Designing a minibinder for a Pandoraea HTH iclR-type domain-containing protein

The starting design is a helical minibinder of 80 residues: SEEEEREIKEIARRILKAIRRNQNIEIIVLEIIAKGKDPKIAVRIVRRLIREVEKEPDPSPELLRTLRRILKKVERKAAQ

Its target is an HTH iclR-type domain-containing protein from Pandoraea, or possibly one domain of it: MDDARAGVARHDDDPGQAVQDLARLLQALGDGQREGREAMSLPRLAKRSALPMSTLLRYLSVLTDAGWVALDDSKRGVQLAHLTASGTAQLRSLDEQLDGGQSVVP

Here is the predicted structure of the unmutated complex.
């Protein structure tokens, strides 16, 4: 039955849904950093952003290329992600946008 | 095909509408969506977006420069 639904209603084809997913991803990273955490493991990030790992990796690829996120895969063999200064600035811009959009949704 | 062209046009229209709200975030969204598609389809979407921006009365040179940079990225993937 799963094969019958392939490609019909994909979340990553909808710009509005992609913005929401991006917001959750950036907010999860920002929340961790405000709590004093250096970085977040990719499995934890996938859980907090509610993204499948393949989708998360696609988002991270774009965000690292843009300079908003940095990956660190050195210490305990665990791949970690954190916001750069650019990424933090963009999170604030996104929060302002979503506050306005949240008021319009009803 | 005509069906594919209609789909590409609708995707481009929705992305352009989103870009008008916040260019930096929505450019990231464009790259995310393009990366999830067949590279040849992604090329057609980005080319369509560039045409739509060029039609505007005062097209943003910065936006066009960014879209052309994205186009080159997607074209390289289509060649792989």

The binder's second helix lays I25, I28, V29, I32 and I33 against a largely hydrophobic surface that includes target P15, A18, V19, L22, Y59, V62, W68 and L94. Its first helix also meets target P15, while binder R14 and K37 form salt bridges with target D14 and D13, respectively. All structures here are computed, and every verdict on binding is a prediction from a modelled interface, not a measurement.

1. Problem: Binder K40, in helix 3, has no steady contact with the target. What does K40R do? Solution: The mutation is predicted to be neutral, and the starting design remains the running best. Arginine keeps the positive charge and likewise finds no lasting partner.

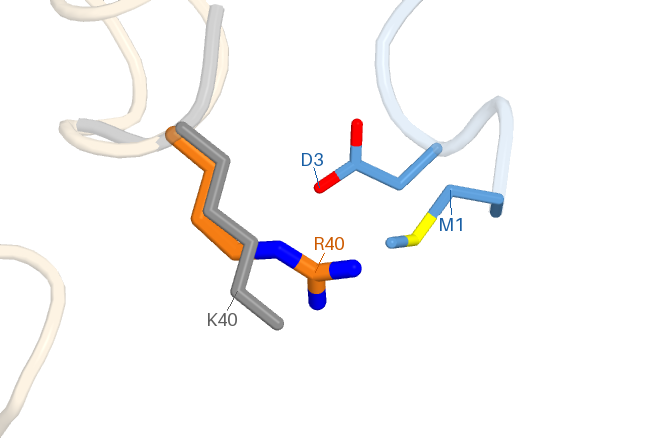
K40R is shown with target M1 and D3, with the old side chain gray, the new one orange and target residues blue. The close-ups each come from a single predicted structure, whose polar contacts are dashed; the text follows the consensus of the predictions, so the two can differ.

2. Problem: Binder V29, in helix 2, rests against target P15, A18 and V19. How does V29M fare? Solution: It is predicted to bind more weakly, so valine stays. The model cannot place this variant reliably. Methionine may be too long for the space that valine fills.

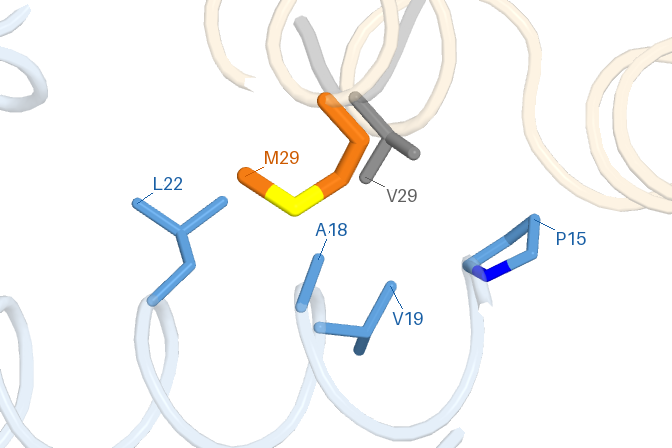
V29M is shown with target P15, A18, V19 and L22.

3. Problem: In helix 1, binder I15 lies against target P15, which binder A18 only grazes. In helix 2, I28 meets target L22, V62 and W68. What comes of combining I15M, A18K and I28V? Solution: The predicted effect is positive, and all three enter the running best. M15 and K18 both contact target P15, while V28 retains W68. Lysine's long carbon chain may help cover the proline, but no single mutation can take the credit.

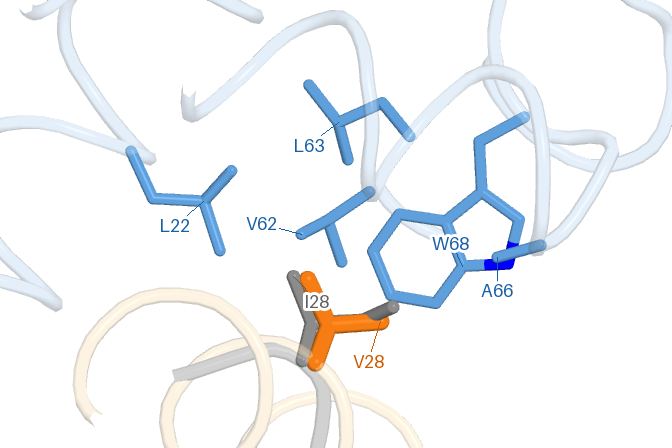
I28V is shown with target L22, V62, L63, A66 and W68.

4. Problem: Along helix 2, binder V28 touches target W68, and G36 just brushes target R58. What happens with V28F and G36Q? Solution: The pair is predicted to weaken binding greatly and is dropped. No dependable binding arrangement emerges. Both mutations add bulk facing the target, so either could crowd the interface.

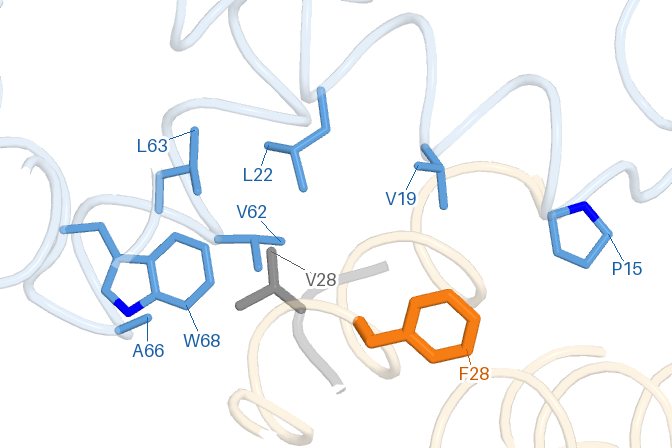
V28F is shown with nearby target residues, including L22, V62 and W68.

5. Problem: Binder E26, in helix 2, makes only glancing contact with target V19 and Q97. What is the effect of E26Y? Solution: This variant is predicted to bind more tightly and becomes the running best. Y26 settles against target V19, whose nonpolar side chain probably suits an aromatic ring better than a carboxylate. Elsewhere, binder I8 and I11 reach target V8, and K37 reaches target D12. The R14 and K37 salt bridges disappear, as does K18's contact with target P15.

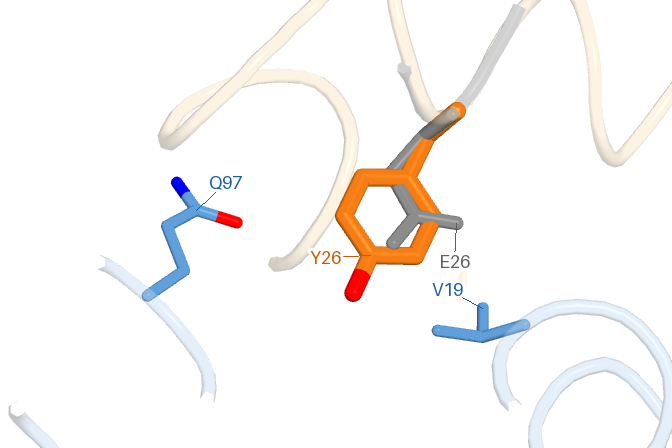
E26Y is shown with target V19 and Q97.

6. Problem: Binder G36 sits at the end of helix 2, scarcely touching target R58. What does G36L bring? Solution: The design is far less likely to bind, by the model, so glycine stays. Its position on the target is uncertain. The helix may pass too close to the target here to admit leucine.

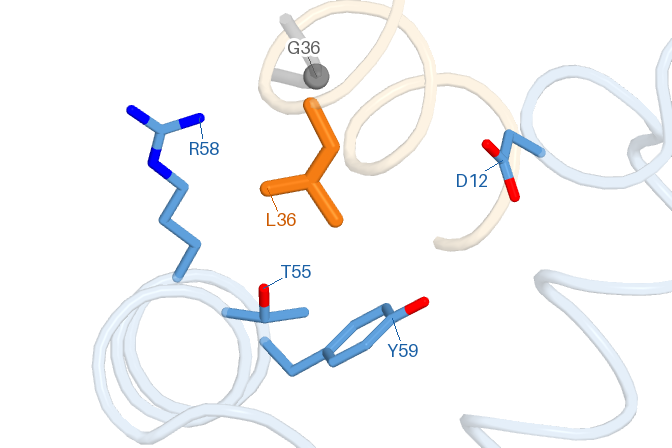
G36L is shown with target D12, T55, R58 and Y59.

7. Problem: Binder R21, in helix 1, lightly touches target Q97. How does R21K compare? Solution: Predicted binding is about the same, and the running best keeps arginine. K21 grazes the same glutamine, suggesting that either long, positive side chain serves at this edge.

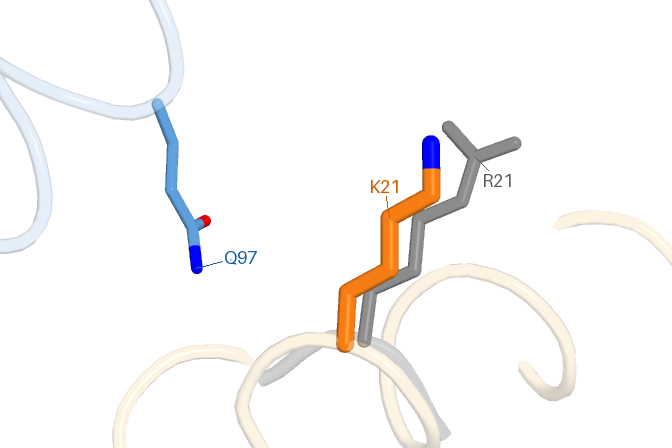
R21K is shown with target Q97.

8. Problem: Binder I32, in helix 2, lies against target Y59 and V62 and has a backbone hydrogen bond with target R58. What follows from I32A? Solution: The mutation is predicted to be strongly deleterious and is set aside. The model finds no convincing placement. Alanine keeps the backbone groups, so the likelier cause is lost hydrophobic bulk against target Y59 and V62.

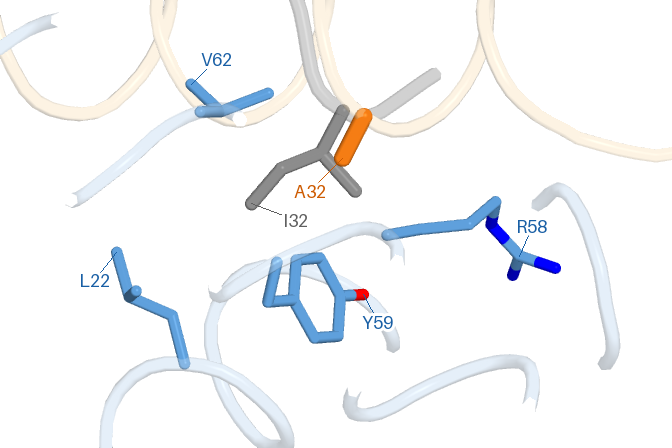
I32A is shown with target L22, R58, Y59 and V62.

9. Problem: Binder M15 contacts target P15. What happens when M15I restores the starting residue? Solution: The reversal is predicted to strengthen binding and joins the running best. I15 still meets target P15, and its stiffer, branched side chain may fit the ring better. Binder I33 gains target A18, and K37 regains its salt bridge to target D13, while I8 and I11 leave target V8 and K35 leaves target V62. The gain in trial 3 probably came from A18K, I28V or both.

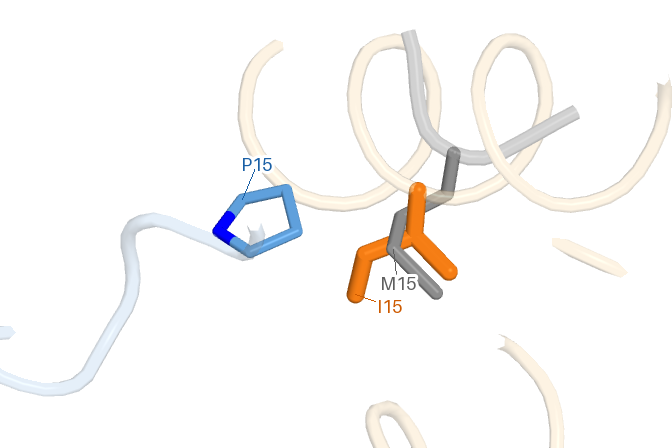
M15I is shown with target P15.

10. Problem: In helix 2, binder N24 skims target W68 and Q90, I25 rests on target W68 and L94, and K35 lies along target R58 and S61. How do N24L, I25N and K35N fare together? Solution: The predicted effect is strongly negative, and none is kept. No reliable complex is modelled. Putting polar asparagine in the hydrophobic site of I25 is a plausible cause, though the other mutations may contribute.

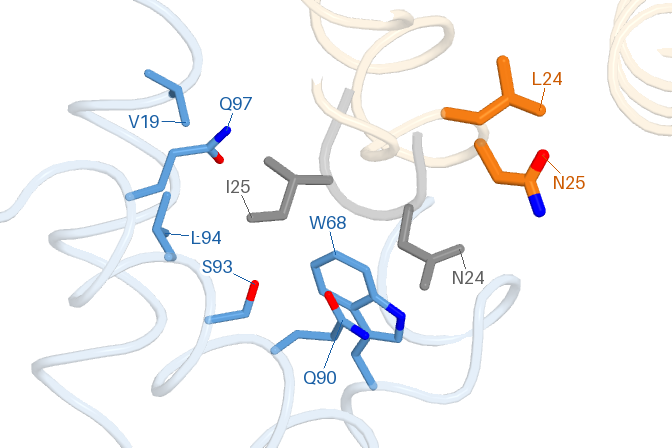
I25N and N24L are shown with target residues including W68, Q90 and L94.

11. Problem: With isoleucine back at binder position 15, G36 still only brushes target R58. What does G36L do in this setting? Solution: It is again predicted to bind much more weakly and is discarded. The variant once more lacks a trustworthy placement, which supports the idea that space is tight here.

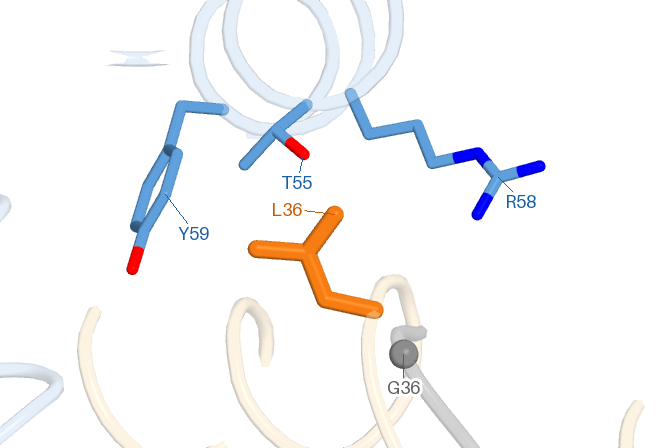
G36L is shown with target T55, R58 and Y59.

12. Problem: Binder I70, in helix 4, has no lasting target contact. What is the result of I70E? Solution: The predicted effect is neutral, so the running best stands. E70 also stays off the interface, which probably explains the tolerance. Elsewhere, binder R14 pairs with target D14 and K35 meets target V62, while E7 approaches the like charge of target D13.

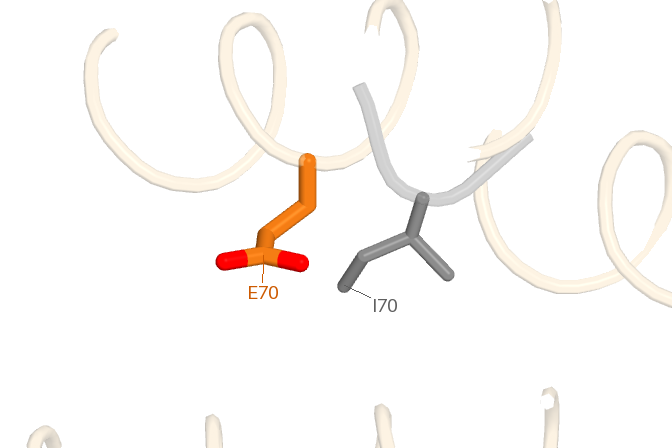
I70E is shown with no target residue close enough to draw.

13. Problem: Binder E10, in helix 1, has no steady partner on the target. What does the charge reversal E10R do? Solution: It is predicted to weaken binding sharply and is not adopted. R10 finds no partner either. Binder K35 gains target V62, but I33 loses target A18 and K37 loses its salt bridge to target D13. These losses may matter, though no contact at position 10 explains them.

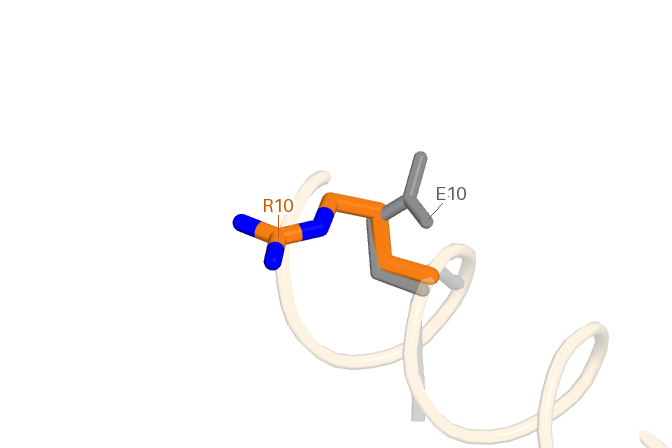
E10R is shown with no target residue near enough to include.

14. Problem: Binder I19, also in helix 1, makes no consistent target contact. How does I19T fare? Solution: By the model, this variant is much less likely to bind, and isoleucine stays. T19 has no steady contact, and binder R14 gains a salt bridge to target D14, so the contacts do not explain the decline. The smaller, more polar threonine might disturb the binder's own packing.

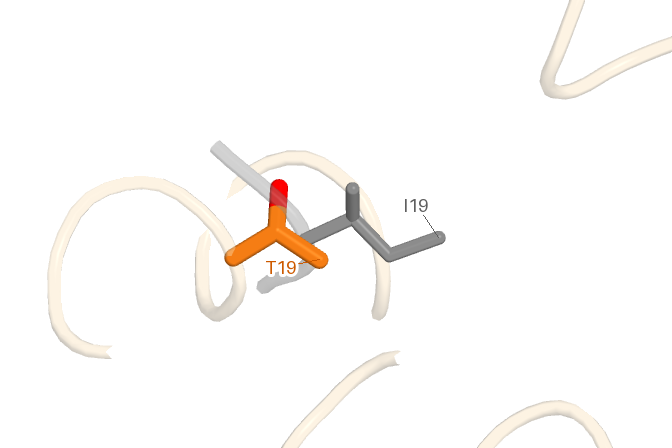
I19T is shown with no target residue within drawing range.

15. Problem: Binder V29 now touches target P15 and V19. What does the extra carbon of V29I do? Solution: It is predicted to be highly deleterious, and valine is retained. I29 reaches target A18 and L22 as well as P15 and V19, but touching more residues need not mean fitting better. As with methionine, the added bulk may crowd the site.

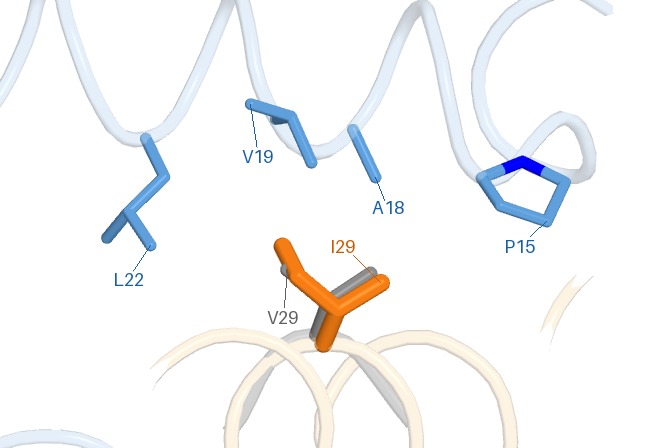
V29I is shown with target P15, A18, V19 and L22.

16. Problem: Neither E10 nor R20, both in binder helix 1, steadily contacts the target. What happens when E10R comes with R20G? Solution: The pair is predicted to be beneficial and gives a new running best. Binder R10 and R14 both form salt bridges with target D14, I11 meets target P15, and N24 meets target Q90. G20 has no steady contact, yet it is the only difference from trial 13. Glycine may let helix 1 shift so that R10 reaches the aspartate, although R20G alone is untested.

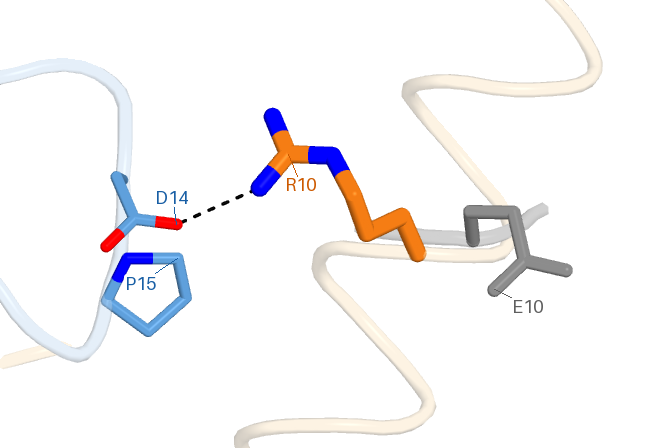
E10R is shown with target D14 and P15.

17. Problem: Binder R14 pairs with target D14 and leans on P15, binder I19 has no steady contact, and V29 meets target P15 and V19. What is the combined effect of R14G, I19T and V29I? Solution: The variant is predicted to bind far more weakly, leaving the running best unchanged. G14 loses the salt bridge and only grazes target P15, T19 gains a backbone hydrogen bond with target Q97, and I29 meets target A18, V19 and L22. Binder K18 gains target G16, but I25 loses target W68 and Y26 loses target V19. Since I19T and V29I are each predicted to be harmful alone, the share of R14G is unclear.

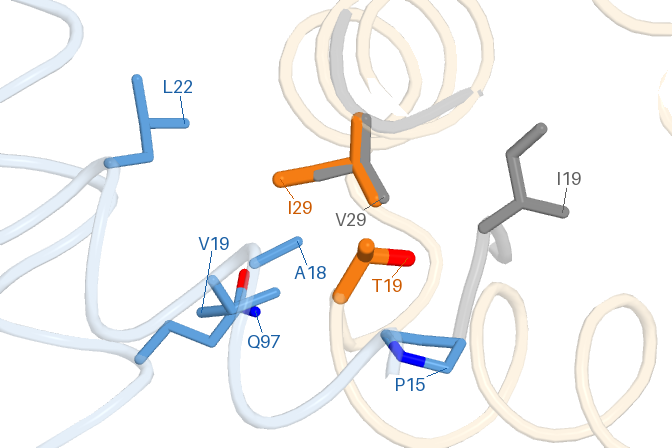
V29I and I19T are shown with target P15, A18, V19, L22 and Q97.

The overall best design comes from trial 16: SEEEEREIKRIARRILKKIGRNQNIYIVVLEIIAKGKDPKIAVRIVRRLIREVEKEPDPSPELLRTLRRILKKVERKAAQ

It carries E10R, A18K, R20G, E26Y and I28V, has a confidently modelled interface, and is predicted to bind far more tightly than the start.

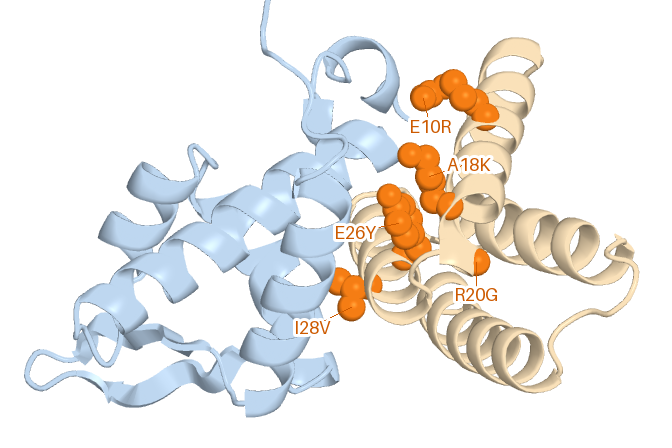
The final complex shows the target in pale blue and the binder in pale orange, with side chains that differ from the start as orange spheres.

For this target, the predictions favor a closely fitted hydrophobic face on binder helix 2. I25 covers target W68 and L94, aromatic Y26 covers V19, V28 meets L22 and W68, V29 meets P15 and V19, and I32 supplies bulk against Y59 and V62. On helix 1, they favor isoleucine over methionine at position 15, beside target P15. Positive binder residues complement the acidic patch, with R10 and R14 at target D14 and K37 at target D13, though R10 is favored only alongside G20.

The predictions argue against enlarging binder V29 or G36, shrinking I32, or replacing I19 with threonine. A bulky residue at 28, a polar one at 25 and the loss of R14 also look risky, but that evidence comes only from combined mutations.